User: The target is a DUF5615 domain-containing protein from Streptosporangiales.

Target sequence: MNFLVDENLSPRVAELLTKAGHDAVHVRDLQATRAPDTTIMELAVADSRTIISADTDFGALLAHARATEPSVILVRELMELRPPDLVNVILANLEVLEQHLQTGAIAAFTTGGIRVRALPLR

Starting antibody Fv, with the heavy chain (HC) and light chain (LC) each numbered sequentially: VH: QVQLKESGPGLVAPSQSLSITCTVSGFSLTSRGVNWVRQPPGKGLEWLGMISLSGNEYYNSALKSRLSISKDNSKSQVFLKMNSLHTDDTARYYCARSFGEAMDYWGQGTTLTVSS VL: DIQMTQSPASLSASVGETVTITCRASGNLYNSLAWYQQKQGKSPQLLVYYTNRLADGVPSRFSGSGSGTQYSLKINSLQPEDFGSYYCQHDNLEAVTFGGGTKLEIK

Co-folded model of the target and the binder:
């Protein structure tokens, strides 16, 4: 899958996803550090990437725009994990999530499980 | 409330082995990794190693041949073993919970004195 | 392995002054840099993680900054409770490295 890792996550997340056979870049690789969330969404759409971020505001942005893309993986509740452990949680669930994310979805990883909502929201 | 507490032998002779237990509460060892860090008297912090939530072990390369870290998730305990003790292993030994690439909660530490 | 040089090794400052402590690395840390405070006889406490994020309960007079190989901790309007030792820390996913420490003494 194609991923865009937001600034609130270590670049090592993108590196580890790439080692696992995915196409992952970090926002610093696009010279987009400190970019607003709307800019991050535009970059993800342009490259057909799923955003991975701890910023829960992406849901409101997607809903406001009635957007069908980009897909977003929210990991705010995983921020206490080291990058290898965070990536392993994502990879272990990716087989289940992949079809949802390819068609447009927001997937939120919580301590109690994964919540998936199809885009567009509402 | 998150707490970590180290317990160890206090005093050990050179060439003997050290065993220190870190007992944790307020979180599960399946949800966070735990680090071991020591501090010789009047000196800085030295990382010894860690065990991840999934049980992967990482060690300070300079000490790896003498170290073993393990855990018992059901007892909420992490174990540090160190063989072939020297007098310069005298230090305060801490366990600390991983928080991303940092450590958010630390135990009070336990002092080990290696004396002949 | 990454080598980290922390400076100064010690400093003295008066209450109300602003101080800056620097951590320099032998290679890119990718913003994976934390700061700890250790008061005399106590365990280290996390102040800052991922370069510039304050840990819960840390006063806003503390701030972290930096990128690449150079990182700083700034303490604005120094208070008496700020004296002690400060350590930077990096995790390269295989090993954790601490800086040598900075002892901050209040005049």
């Amino acid at each position: 899958m194609n991923f865009l890792v937001d600034e609130n996550l270590s670049p090592r997340v993108a590196e580890l996803l790439t080692k696992a056979g995915h196409d992952a870049v970090h926002v610093r690789d696009l010279q987009a550090t400190r970019a607003p969330d709307t800019t991050i969404m535009e970059l993800a759409v342009a490259d057909s990437r799923t955003i991975i971020s701890a910023d829960t505001d992406f849901g409101a942005l997607l809903a406001h725009a009635r957007a069908t893309e980009p897909s977003v993986i929210l990991v705010r509740e995983l921020m206490e994990l080291r990058p290898p452990d965070l990536v392993n949680v994502i990879l272990a669930n990716l087989e289940v999530l992949e079809q949802h994310l390819q068609t447009g979805a927001i997937a939120a990883f919580t301590t109690g499980g994964i919540r998936v909502r199809a885009l567009p929201l509402r | 409330q998150v707490q970590l507490k180290e317990s160890g032998p206090g005093l050990v002779a050179p060439s003997q082995s050290l065993s220190i237990t870190c007992t944790v509460s307020g979180f599960s060892l399946t949800s966070r990794g735990v680090n071991w860090v020591r501090q010789p008297p009047g000196k800085g912090l030295e990382w010894l190693g860690m065990i991840s939530l999934s049980g992967n072990e990482y060690y300070n390369s300079a000490l790896k041949s003498r170290l073993s870290i393990s855990k018992d998730n059901s007892k909420s305990q992490v174990f540090l073993k160190m063989n072939s003790l020297h007098t310069d292993d005298t230090a305060r030994y801490y366990c600390a919970r991983s928080f991303g690439e940092a450590m958010d909660y630390w135990g009070q530490g336990t002092t080990l004195t290696v004396s002949s | 392995d990454i080598q980290m040089t922390q400076s100064p090794a010690s400093l003295s400052a008066s209450v109300g002054e602003t101080v800056t402590i620097t951590c320099r690395a032998s290679g890119n840390l990718y913003n994976s840099l934390a700061w700890y405070q250790q008061k005399q006889g106590k365990s280290p406490q996390l102040l800052v993680y991922y370069t510039n994020r304050l840990a819960d309960g840390v006063p806003s007079r503390f701030s972290g900054s930096g990128s690449g190989t150079q990182y700083s901790l700034k303490i604005n309007s120094l208070q008496p409770e700020d004296f002690g030792s400060y350590y930077c820390q990096h995790d390269n996913l295989e090993a954790v490295t601490f800086g040598g420490g900075t002892k901050l003494e209040i005049k």

Expert: Every structure and binding outcome here is a prediction from a modelled interface, not a measurement.

User: The first variant combines LC Y30L and L93V. Tyr30 rests against target Arg12, while Leu93 contacts Arg12, Leu16, Pro83 and Pro84 and hydrogen-bonds through its backbone to Arg82. What happens?

Expert: The modelled interaction gets stronger, and this becomes the working design. LC Leu30 reaches target Pro11 as well as Arg12. Val93 gives up Leu16 and Pro83 but keeps the rest, and HC Ser98 now meets target Arg82. Smaller hydrophobic side chains may sit more easily against these helices, though neither mutation can be credited alone.

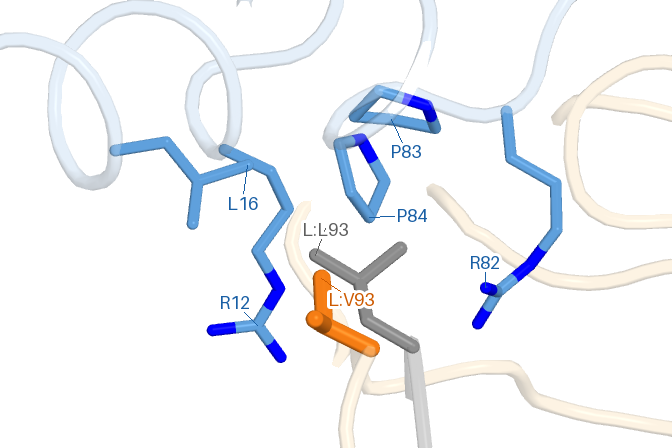
LC L93V near target Arg12, Leu16 and Arg82 to Pro84, with the old side chain gray, the new one orange and target residues blue. In every panel, a dashed line is a polar contact in that particular model; the description keeps to bonds found in a majority of the models.

User: What about HC G100M with LC N92W? Gly100 shares a backbone hydrogen bond with target Glu80, and Asn92 only grazes Arg12.

Expert: The pair is predicted to diminish binding sharply and is dropped. No reliable pose emerges, so new contacts cannot be read. Both mutations add bulk, and either could crowd the interface.

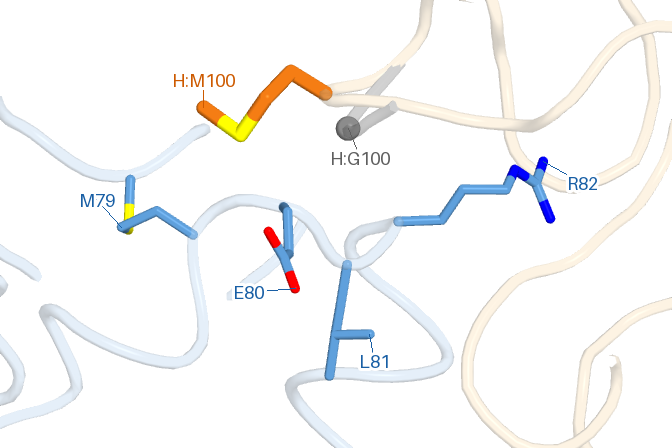
HC G100M near target Met79 to Arg82, overlaid on the earlier pose.

User: Suppose HC G100A comes with LC N31D, where Asn31 just brushes target Arg28.

Expert: That variant is superior by the score, and both mutations are kept. HC Ala100 preserves the backbone bond to target Glu80, so a methyl group evidently fits. LC Asp31 forms a salt bridge with target Arg28. This charge pairing is a plausible source of the gain, although it is not isolated.

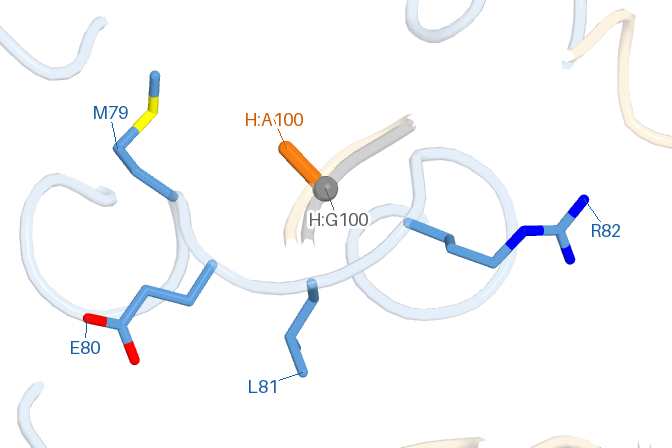
HC G100A beside target Met79 to Arg82.

User: Next are HC S98G and LC D31G. Ser98 lies against target Arg82, and Asp31 holds the bridge to Arg28.

Expert: The modelled interaction becomes much weaker, so the working design stands. HC Gly98 has no lasting contact, LC Gly31 scarcely reaches target Arg28, and LC Tyr50 loses a hydrogen bond to the target's Leu9 backbone. The glycines remove useful side chains and may also loosen both binding loops.

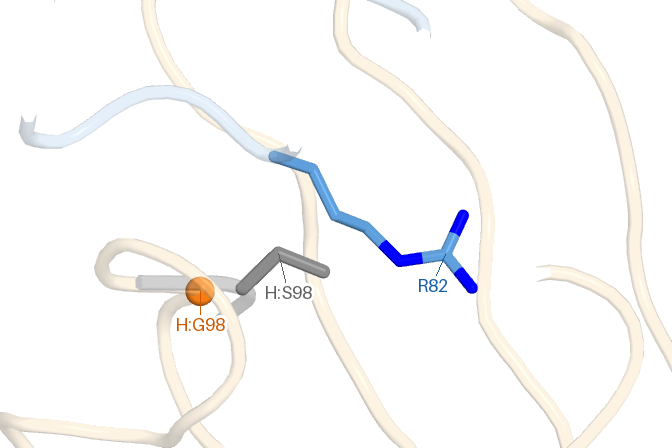
HC S98G with target Arg82.

User: How does HC L53A fare? Leu53, in CDR-H2, sits against target Asp85.

Expert: It is far inferior by the score and is discarded. The complex has no dependable pose. Since this is a lone mutation, the leucine appears important, perhaps because alanine is too short to support the antibody against the helix carrying Asp85.

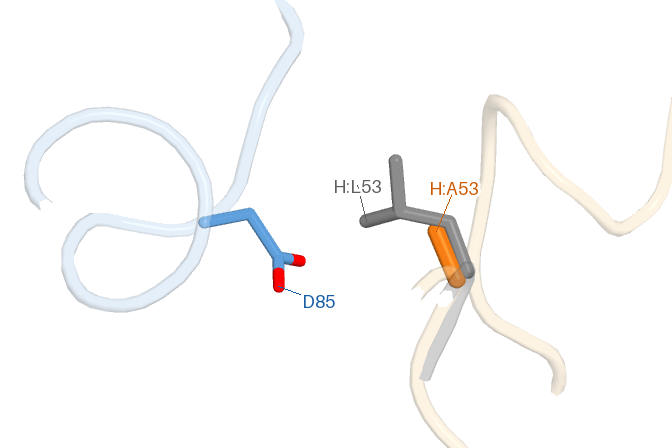
HC L53A near target Asp85, overlaid on the earlier pose.

User: And HC R32G with LC N92D? Arg32 lies along target Glu80 and forms a salt bridge with it, while Asn92 skims Arg12.

Expert: Predicted binding falls steeply, and neither is kept. HC Gly32 makes no stable contact, and LC Asp92 remains at the fringe of target Arg12 without forming a bridge. Losing the charge pair with Glu80 is the likelier cause.

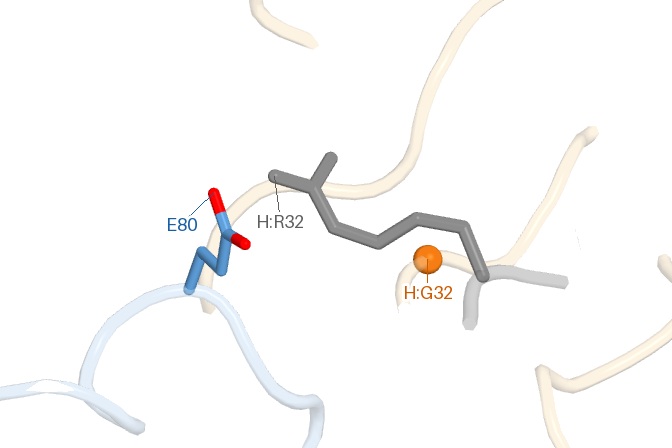
HC R32G with target Glu80.

User: Consider HC L53F with LC Y50V. Leu53 contacts target Asp85. Tyr50 covers Ser10 and Pro11 and hydrogen-bonds to the Leu9 backbone.

Expert: A much weaker modelled interaction rules this pair out. HC Phe53 touches target Leu81 as well as Asp85, but LC Val50 loses steady contact. New contacts appear from LC Asp31, Arg53 and Asp91 to target Pro11, Glu7 and Arg12, respectively. They apparently cannot offset the missing tyrosine ring, though the larger Phe53 could also be responsible.

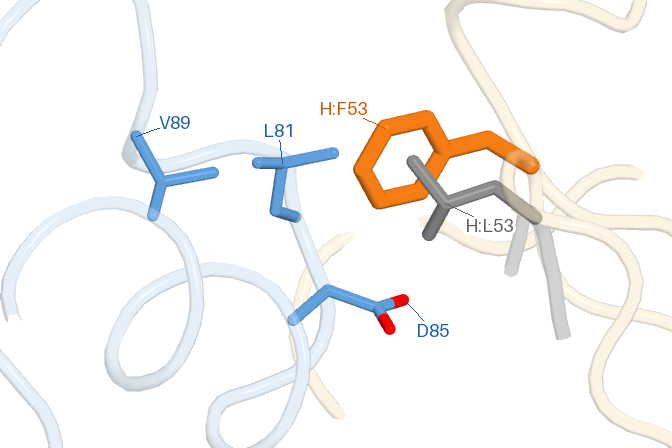
HC L53F near target Leu81, Asp85 and Val89.

User: What comes of HC E101W with LC N92D? Glu101 rests on target Pro83, and Asn92 is in marginal contact with Arg12.

Expert: The variant is about level by the score, so the working design stays. HC Trp101 hydrogen-bonds to target Ser10 and spreads across Ser10, Arg12, Arg82, Pro83 and Pro84, while LC Asp92 stays marginal. However, HC Ser98 loses target Arg82 and LC Tyr50 loses its Leu9 bond. The gains and losses may cancel.

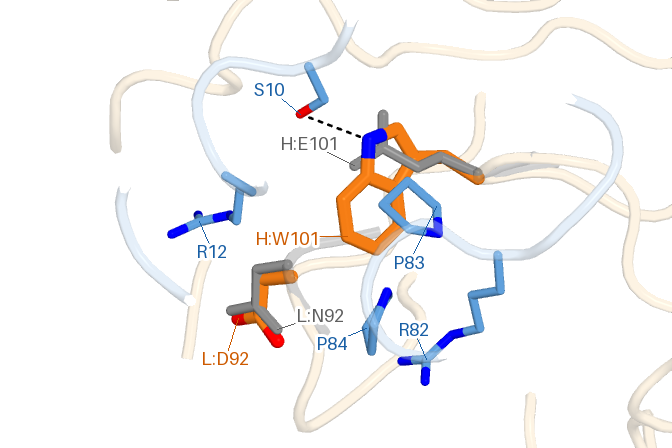
HC E101W and LC N92D with target Ser10, Arg12 and Arg82 to Pro84.

User: Now take HC M50D and LC L29E. Met50 lies against target Arg82, and Leu29 hardly reaches Arg12.

Expert: Together they are predicted to diminish binding greatly and are set aside. HC Asp50 does bridge to target Arg82, and LC Asp31 gains a bridge to Arg12. But LC Glu29 has no steady contact, and the HC Ser98 contact and LC Tyr50 hydrogen bond disappear. Burying charge in place of hydrophobic residues may cost more than the bridges return, or Glu29 may unsettle CDR-L1.

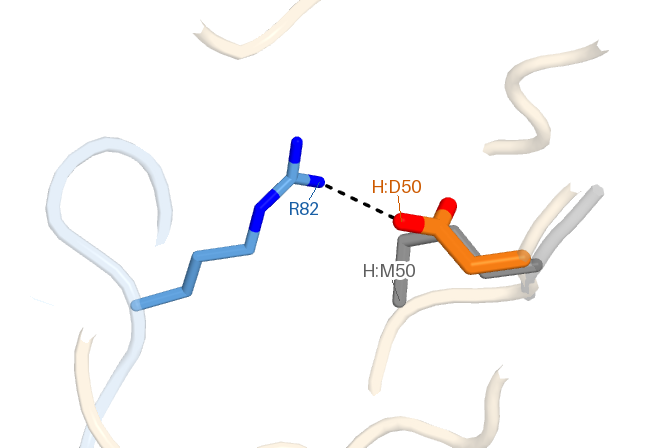
HC M50D with target Arg82.

User: What does HC F99K do? Phe99, in CDR-H3, leans on target Glu80.

Expert: The modelled interaction is essentially unchanged, and Phe99 stays. HC Lys99 keeps the contact and adds a salt bridge to target Glu80. That glutamate already pairs with HC Arg32, so a second positive partner may add little.

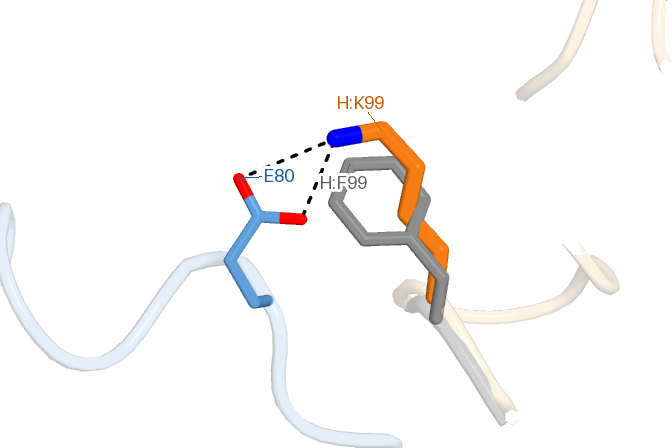
HC F99K with target Glu80.

User: How about HC E101N, replacing the glutamate that touches target Pro83?

Expert: It is predicted to boost binding and joins the working design. HC Asn101 itself has no steady target contact. Instead, LC His90 gains a hydrogen bond to target Arg12 and LC Val93 reaches Leu16, while LC Tyr50 loses its Leu9 bond. The benefit looks indirect: a short, neutral side chain may let the light chain settle in a way that glutamate and bulky tryptophan do not.

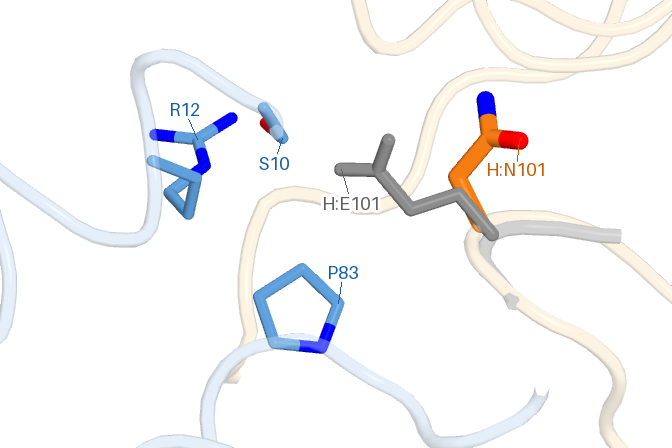
HC E101N near target Ser10, Arg12 and Pro83.

User: And HC Y58R, where Tyr58 only brushes target Arg82?

Expert: The score shows no real difference, so the tyrosine remains. HC Arg58 makes no lasting contact. The position seems peripheral enough to tolerate a positive charge without benefiting from it.

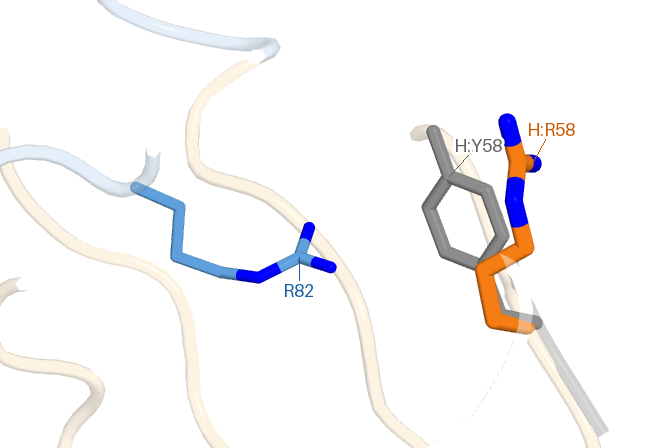
HC Y58R near target Arg82.

User: What if LC D31N and V93L restore two starting residues? Asp31 bridges to target Arg28. Val93 contacts Arg12, Leu16 and Pro84, with a backbone bond to Arg82.

Expert: This variant is markedly inferior by the score and is not kept. The antibody adopts a different pose. LC Asn31 has no steady contact, while Leu93 lies against target Leu16, Pro84, Val87, Asn88 and Leu91 and bonds through its backbone to Lys19. Asp31 and Val93 may help hold the earlier orientation, but their shares cannot be separated.

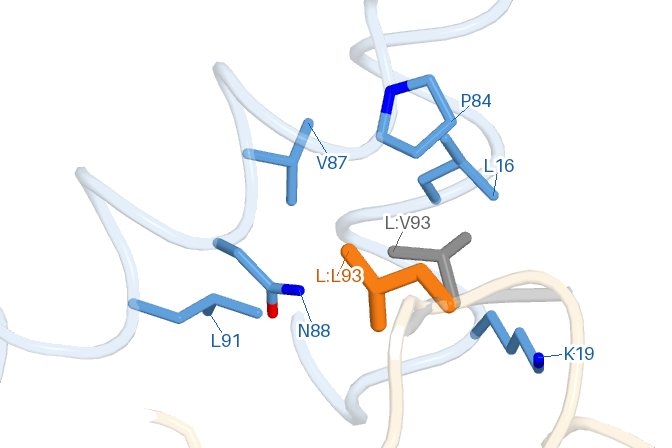
LC V93L with target Leu16, Lys19, Pro84, Val87, Asn88 and Leu91, the old binder overlaid on the new pose.

User: Next, HC R32E with HC S98K. Arg32 pairs with target Glu80, and Ser98 touches Arg82.

Expert: The modelled interaction weakens drastically, leaving the working design as it is. There is no trustworthy pose to inspect. In the earlier arrangement, HC Glu32 would face target Glu80 and HC Lys98 would face Arg82, so repulsion between like charges is a reasonable guess.

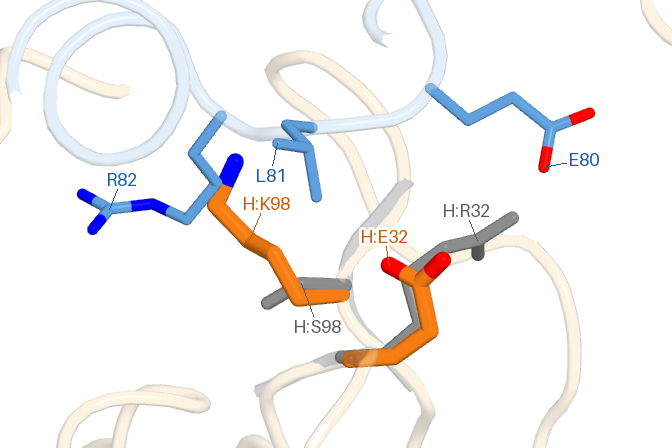
HC S98K and R32E near target Glu80 to Arg82, overlaid on the earlier pose.

User: What about HC R32T and HC S98Y, at those same contacts with target Glu80 and Arg82?

Expert: They are predicted to diminish binding severely and are also dropped. Again the pose is unresolved. Threonine cannot form the salt bridge, and tyrosine may be too large for the serine's place. Every variant lacking HC Arg32 fares much worse, though each carries a second mutation.

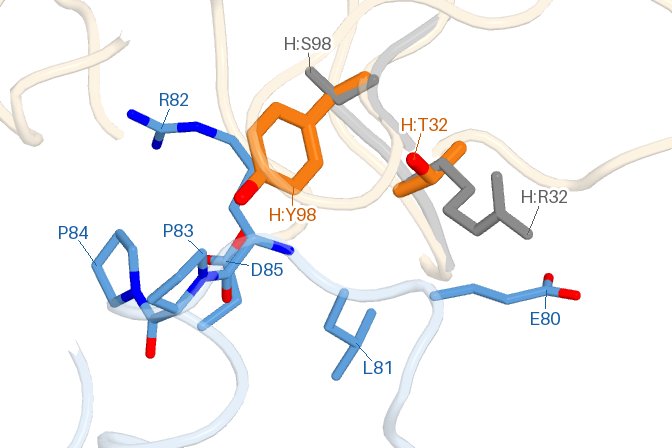
HC S98Y and R32T near target Glu80 to Asp85, overlaid on the earlier pose.

User: Which design is best overall?

Expert: It carries HC G100A and E101N with LC Y30L, N31D and L93V. It is far superior to the start by the score, and its interface is predicted with confidence.

Final sequence: VH: QVQLKESGPGLVAPSQSLSITCTVSGFSLTSRGVNWVRQPPGKGLEWLGMISLSGNEYYNSALKSRLSISKDNSKSQVFLKMNSLHTDDTARYYCARSFANAMDYWGQGTTLTVSS VL: DIQMTQSPASLSASVGETVTITCRASGNLLDSLAWYQQKQGKSPQLLVYYTNRLADGVPSRFSGSGSGTQYSLKINSLQPEDFGSYYCQHDNVEAVTFGGGTKLEIK

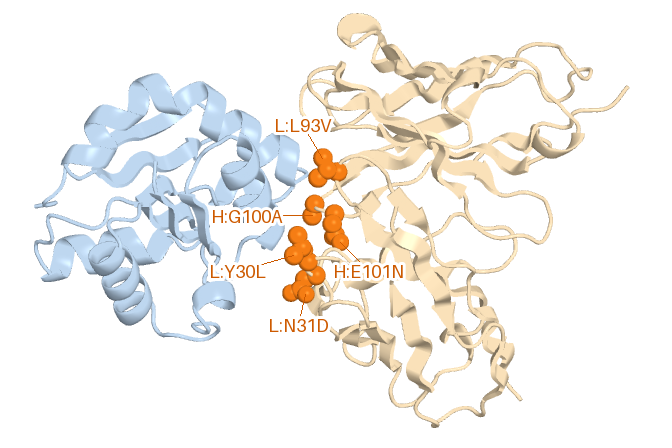
The final complex, with the target pale blue, the binder pale orange and side chains that differ from the start as orange spheres.

User: What does this target want from a binder?

Expert: The predictions favor a close hold on the target's Glu80 to Arg82 loop. Glu80 takes a positive partner at HC Arg32 and a backbone bond from a small residue, HC Ala100, with either Phe or Lys at HC 99. Arg82 takes a negative partner at LC Asp91, flanked by hydrophobic HC Met50 and small HC Ser98.

On the target's helices, they favor moderate hydrophobic side chains: LC Leu30 against Pro11, Arg12 and Glu15, LC Val93 against Arg12, Leu16 and Pro84, and HC Leu53 against Asp85. Negative LC Asp31 suits target Arg28. LC Tyr50 covers target Ser10, while LC Arg53 bonds to the Asn8 backbone, and LC His90 and Asp91 bond to Arg12. At HC 101, short, neutral asparagine does best of the residues tried.

They argue against shrinking HC 53 to alanine and, less directly because the mutations come in pairs, against removing the salt bridges to Glu80 and Arg28, replacing LC Tyr50, adding bulk at HC 98 or 100, or putting charge at HC 50 and LC 29. Extra contacts or salt bridges alone do not ensure stronger predicted binding.